# Editing a nanobody against a DUF448 domain-containing protein

The target is a DUF448 domain-containing protein from the Terrabacteria group.

Target sequence: MKKIPMRRCLVSGEMLPKKELLRIVKTPDGHLKVDATGKLNGHGGYLKKDFQILEMAIKRKTLEKVFGMPVEATLYEEIKRLI

Starting nanobody, numbered sequentially along the chain: QVQLVESGGGLVQAGGSLRLSCAASGFTVGTNIMAWYRQAPGKEREWVAAIFSDGGATKYADSVKGRFTISRDNAKNTVYLQMNSLKPEDTAVYYCYVLLSSGYWGQGTQVTVSA

The two are predicted to dock like this:
């Protein structure tokens, strides 16, 4: 049963199946995007699909620190819709 | 009432300099991540520079590193963008941005760099 890809949530540190996570990518041209397909180029991080995890990420500025840039409110609104 | 008011834009020749200001009210600049973005006609808005709350660490988009400097004056509750060695591709409307409980944008200030 090792066919399920696992990734670590940036906030909780839990290893979870990729289907339970959202991938956030900084593209080569310097934009932050939610990568729902897994096909976007760039280095990424993962968040558990969970409103409490998202609230914690916002409070701690987790994405800003990880990607070294500000995060627009529209990215967080998109994440909320995908939870 | 959160408000961000940009100023200092204008017309400048390539190689020149401008300093933009963002006067903030309704929140404290020094305890928040403050950012500059820009949008050229027909393009997506793109991030330019940010100044972080703790220690005042600064971060820049690759296209402006070494030319632009973000700074703040906490006593005036104001953020600045010093833009040197300007190029025609820097032509855009420049926006100040902060994320509090919501995202807030200023009205923007036009920067036009002629060849």

Every structure here is computed, and every change in binding is a prediction rather than a measurement.

## Phe52 to Asn

We begin in the binder's CDR2, where Phe52 rests against the target's helical Glu64, and change it to Asn. The edit is predicted to weaken binding sharply, and the variant has no reliable placement on the target. A small polar amide probably cannot replace the broad surface of the ring. The starting design remains our parent sequence, the one we build on.

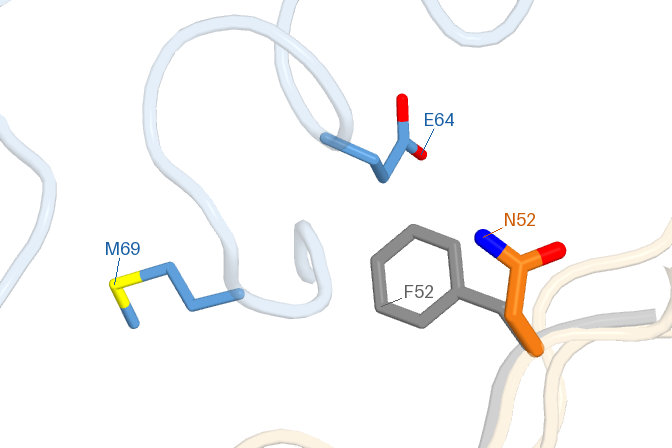
Phe52 (gray) to Asn (orange), overlaid on the parent's pose, with target Glu64 and Met69 in blue. The close-ups each come from a single predicted structure, whose polar contacts are dashed; the discussion ignores those that don't recur across predictions.

## Asp54 to Gly

Two residues along, Asp54 makes no steady contact with the target. Replacing it with Gly is computed to be highly unfavorable, leaving the binding geometry uncertain. No lost contact explains this, though the edit puts three glycines in a row and may loosen CDR2.

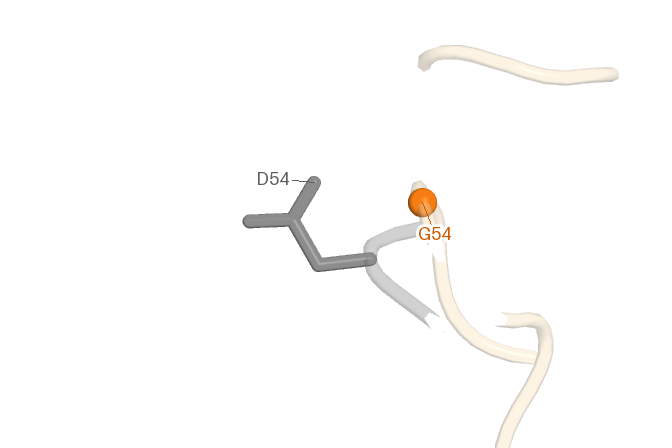
Asp54 to Gly, overlaid on the parent's pose, with no target residue near enough to draw.

## Leu99 to His

Now we move to CDR3 and put His in place of Leu99, which lies against Ala73 and Tyr76 on a target helix. In this parent sequence, the edit is predicted to weaken binding greatly. No dependable complex emerges, so we have no new contacts to explain why. Leu stays.

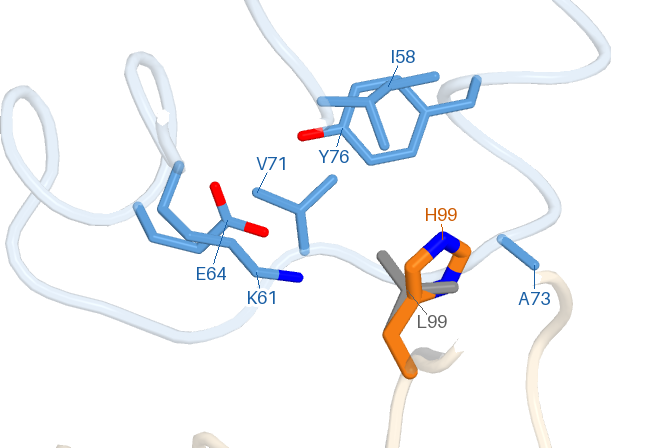
Leu99 to His, overlaid on the parent's pose, with target Ile58, Lys61, Glu64, Val71, Ala73 and Tyr76.

## Lys59 to Ser

Back in CDR2, Lys59 just grazes Gly68 in a target loop. With Ser here, the variant is computed to be far less favorable and cannot be placed with confidence. So light a contact hardly accounts for that, but the side chain's reach or positive charge may matter.

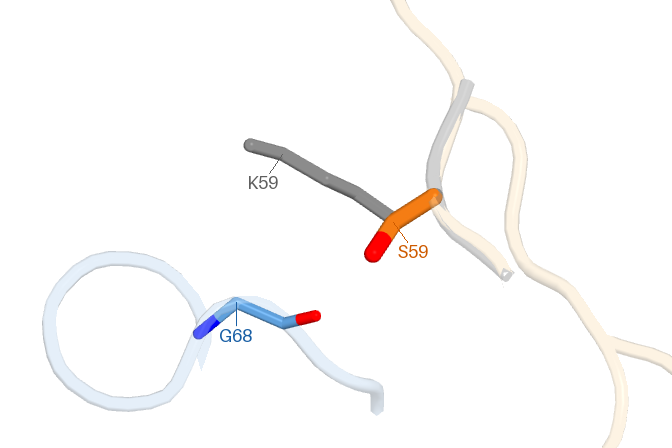
Lys59 to Ser, overlaid on the parent's pose, beside target Gly68.

## Lys59 to Arg

Next, the same Lys59, at the fringe of target Gly68, becomes Arg. This edit is predicted to strengthen binding. Arg also only brushes Gly68, so the contacts leave the gain unexplained. It keeps the length and charge that Ser lacks, and its flat guanidinium group may sit better beside the loop. We carry Arg59 forward.

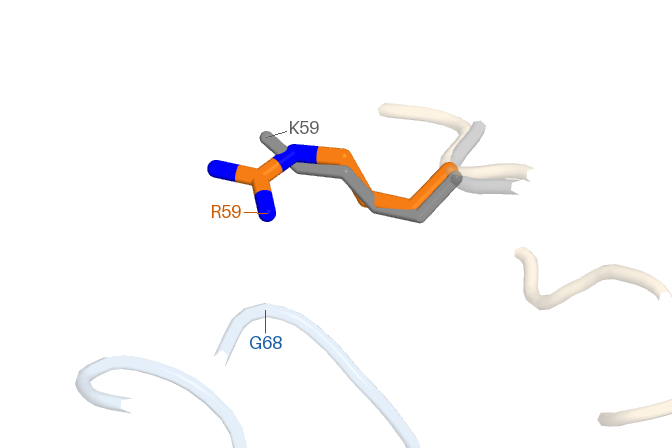
Lys59 to Arg, beside target Gly68.

## Phe52 to Met

Return to the binder's Phe52, leaning on target Glu64, and try Met. The change is computed to be strongly unfavorable, with no trustworthy binding mode. Met is hydrophobic but flexible, so taken with Asn, it suggests that the position needs the rigid, flat shape of a ring.

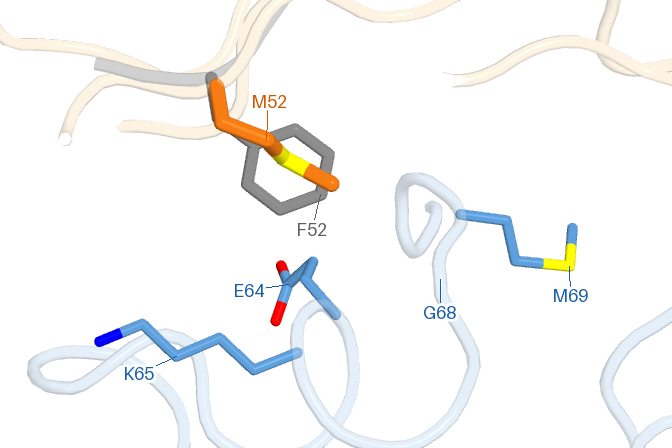
Phe52 to Met, with target Glu64, Lys65, Gly68 and Met69.

## Tyr97 to Gly

Tyr97 in CDR3 hydrogen-bonds to the backbone of the target's Val71 and Ala73, and presses against Val71 and Glu72. Changing it to Gly is predicted to weaken binding severely, and the nanobody no longer settles into a clear position. The likely reason is that deleting the side chain removes a polar anchor and a packing surface together.

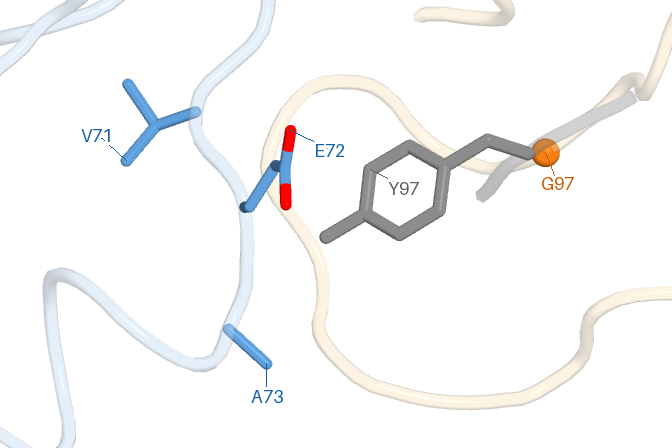
Tyr97 to Gly, overlaid on the parent's pose, with target Val71, Glu72 and Ala73.

## Leu99 to His, with Arg59 present

Leu99 still sits against target Ala73 and Tyr76, and we make the His edit in a parent sequence that now carries Arg59. This time it is computed to be favorable.

His99 keeps both contacts and adds a backbone hydrogen bond with the target's Lys61, while the binder's Ala50 eases away from target Pro70. The new bond plausibly supplies the gain. Yet the two His variants differ only at position 59, and the contacts do not reveal why that matters, so the benefit appears to depend on context. His99 joins the parent sequence.

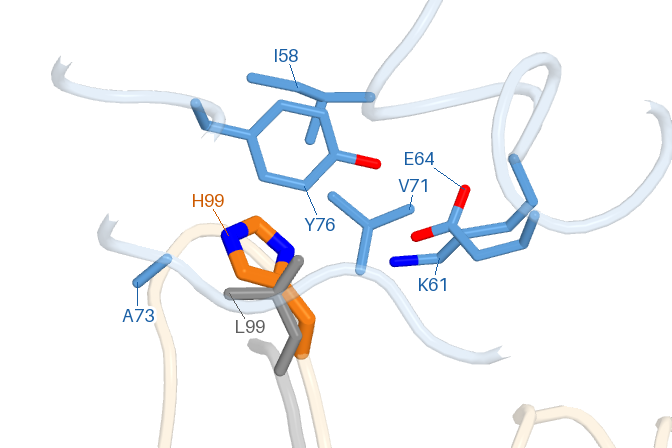
Leu99 to His, with target Ile58, Lys61, Glu64, Val71, Ala73 and Tyr76.

## Ile33 to Val

Over in CDR1, Ile33 nestles against the target's Lys61 and Glu64. Val is just one carbon smaller, but it is predicted to weaken binding considerably, and the arrangement of the complex becomes doubtful. Charged residues like these have hydrocarbon stems, and Ile may need its full length to reach them.

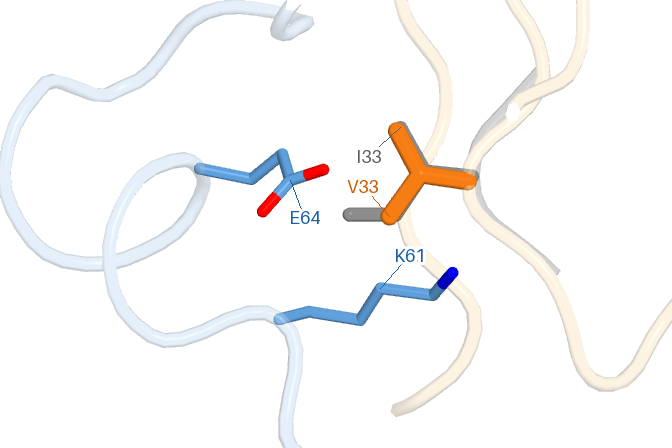
Ile33 to Val, with target Lys61 and Glu64.

## Gly103 to Trp

Gly103 in CDR3 makes only glancing contact with target Ala73, and here it becomes Trp. This variant is computed to be much less favorable, with no convincing fit. There may be no room for an indole beside the target helix, or the binder's loop may depend on glycine's backbone freedom.

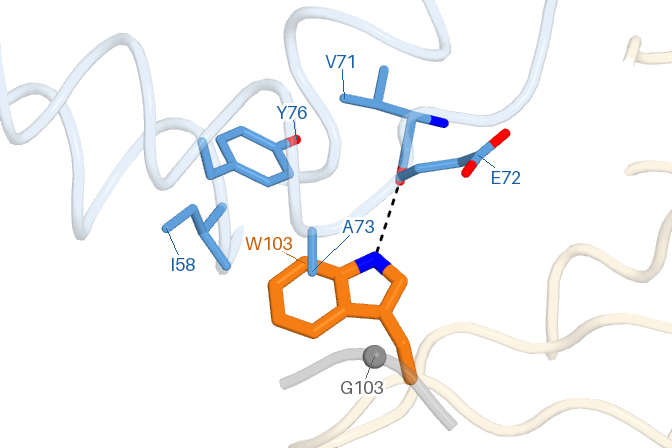
Gly103 to Trp, with target Ile58, Val71, Glu72, Ala73 and Tyr76.

## Asp54 to Asn

The binder's Asp54, still without a regular partner on the target, now becomes Asn. Predicted binding is essentially unchanged, and Asn finds no steady contact either. Set beside the Gly variant, this suggests that the charge is dispensable, while a side chain of this shape may help hold the loop. The parent sequence keeps Asp.

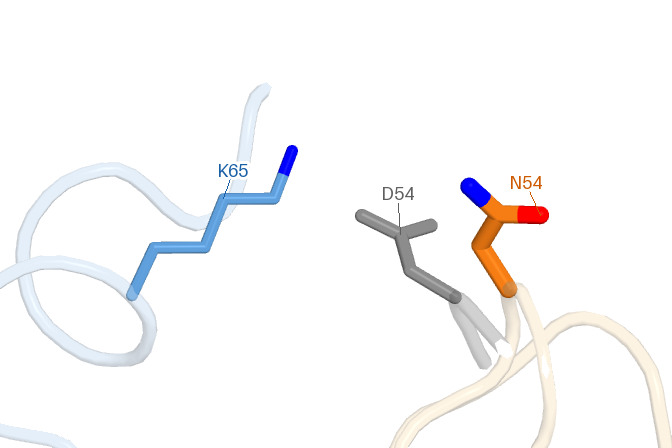
Asp54 to Asn, near target Lys65.

## Phe52 to Ile

In the current parent sequence, Phe52 contacts both Glu64 and Gly68 of the target. Substituting Ile is predicted to weaken binding substantially, and the variant's position is unresolved. A branched aliphatic group does not stand in for Phe any more than Met or Asn does, which again points to the flat ring.

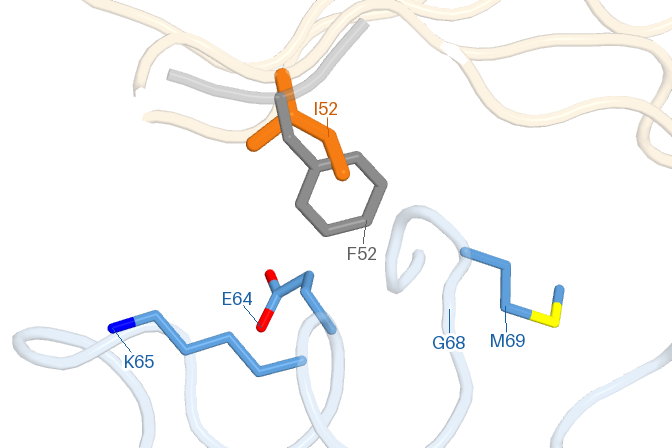
Phe52 to Ile, with target Glu64, Lys65, Gly68 and Met69.

## Arg59 to Asp

Here we exchange the binder's Arg59, which skims target Gly68, for Asp. Reversing the charge is computed to be very unfavorable and yields no credible complex. Ser and Asp are both short and neither is positive, so we cannot tell whether length or charge is what Lys and Arg contribute.

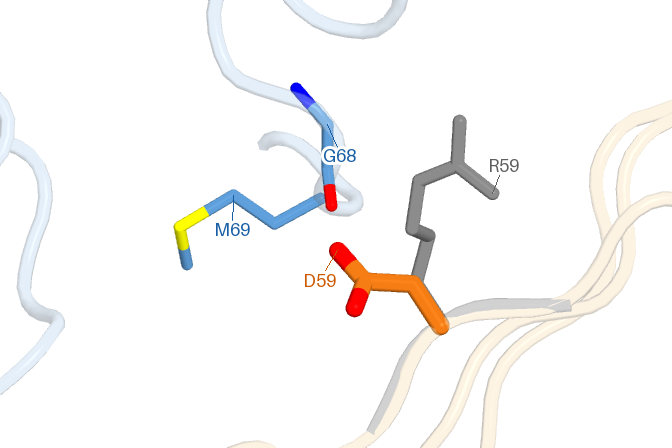
Arg59 to Asp, overlaid on the parent's pose, with target Gly68 and Met69.

## Tyr97 to Pro

Consider the binder's Tyr97 again, bonded to the backbone of target Val71 and Ala73 and lying along Val71 and Glu72. Pro in its place is predicted to weaken binding drastically, with no well-defined docking. Like Gly, it lacks the hydroxyl and the aromatic ring, and it may also distort the strand leading into CDR3.

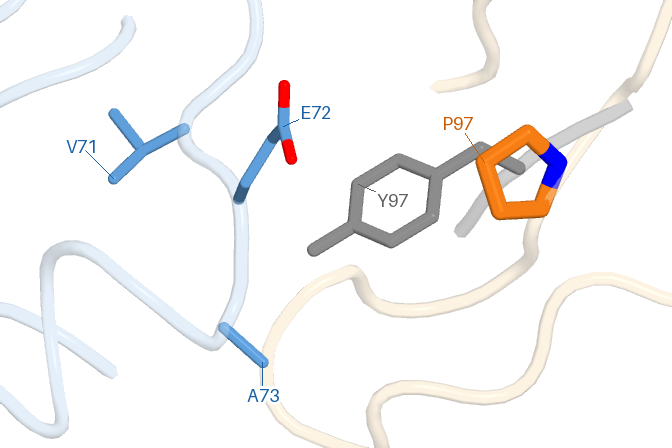
Tyr97 to Pro, overlaid on the parent's pose, with target Val71, Glu72 and Ala73.

## Ala50 to Leu

Since His99 came in, Ala50 in CDR2 has had only marginal contact with target Pro70. We enlarge it to Leu, and the edit is predicted to strengthen binding. Leu50 sits against both Met69 and Pro70. These residues form a hydrophobic patch on the target loop, and the longer side chain probably fills space that Ala leaves open. Leu50 is carried forward.

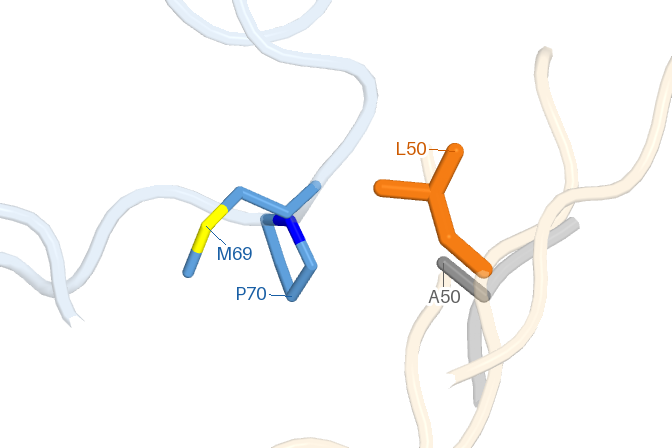
Ala50 to Leu, with target Met69 and Pro70.

## Tyr97 to Glu

The binder's Tyr97, which holds the same hydrogen bonds and packing along target Val71 to Ala73, now becomes Glu. The result is computed to be heavily unfavorable, and no binding orientation can be trusted. Glu can accept hydrogen bonds, but it has no ring and would bring a negative charge near target Glu72. With Gly and Pro, it suggests that tyrosine's ring and hydroxyl are hard to replace.

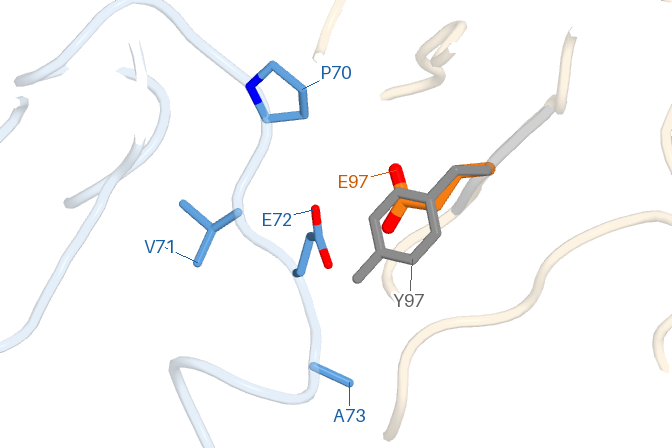
Tyr97 to Glu, overlaid on the parent's pose, with target Pro70, Val71, Glu72 and Ala73.

## His99 to Leu

The binder's His99 has its backbone hydrogen bond with target Lys61 and touches Ala73 and Tyr76. Restoring Leu, with Arg59 and Leu50 present, is predicted to weaken binding markedly. Leu still meets Ala73 and Tyr76, but the hydrogen bond is gone, and the binder's Tyr97 no longer rests on target Val71. In this setting His seems to help seat CDR3 as a whole, and we keep it.

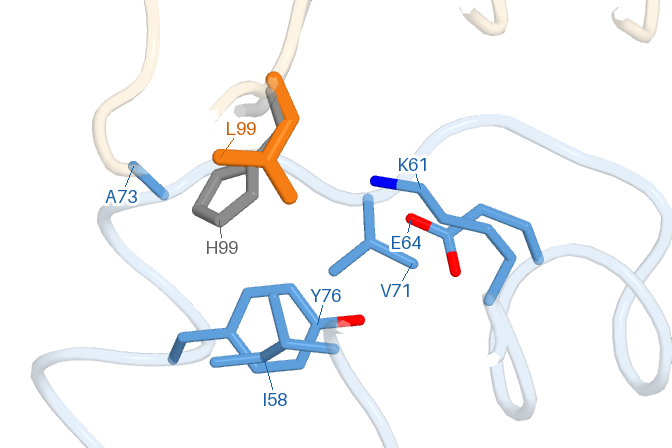
His99 to Leu, with target Ile58, Lys61, Glu64, Val71, Ala73 and Tyr76.

## What this target wants from a binder

The best design combines Lys59 to Arg, Leu99 to His and Ala50 to Leu. It is predicted to bind far more strongly than the starting nanobody, with moderate confidence in the modelled interface.

Final sequence: QVQLVESGGGLVQAGGSLRLSCAASGFTVGTNIMAWYRQAPGKEREWVALIFSDGGATRYADSVKGRFTISRDNAKNTVYLQMNSLKPEDTAVYYCYVHLSSGYWGQGTQVTVSA

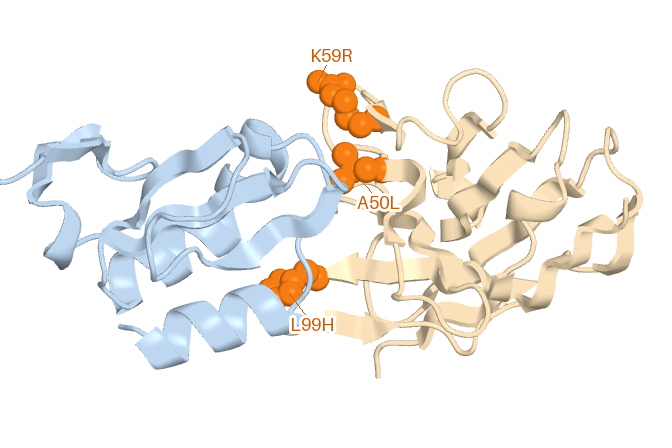
The final complex, with the target in pale blue, the binder in pale orange and the side chains that differ from the start as orange spheres.

The predictions favor a binder that covers the target's loop from Gly68 to Glu72 and the helices on either side. The target's Met69 and Pro70 suit hydrophobic partners: the binder's Leu50 and Trp47 meet both, and its Ala35 and Tyr37 meet Pro70. Target Glu72 is flanked by the binder's Tyr37 and Trp105 and forms a salt bridge with its Arg45. Of these binder positions, only 50 is tested by an edit.

In CDR3, the predictions favor Tyr97 for its ring and its hydrogen bonds to the backbone of target Val71 and Ala73. They favor His99 against target Lys61, Ala73 and Tyr76, though only in variants that also carry Arg59. Around target Glu64, they call for the full length of the binder's Ile33 and the aromatic ring of its Phe52, which also reaches target Lys65 in the final complex. Binder position 59 prefers a long, positive side chain, best of all Arg, which ends up lying against target Gly68.

What the predictions disfavor in the binder is shortening Ile33, giving up the ring at 52 or 97, placing a short neutral or acidic residue at 59, and putting bulky Trp at 103. They also disfavor Gly at 54, a reminder that a residue can matter without steadily touching the target.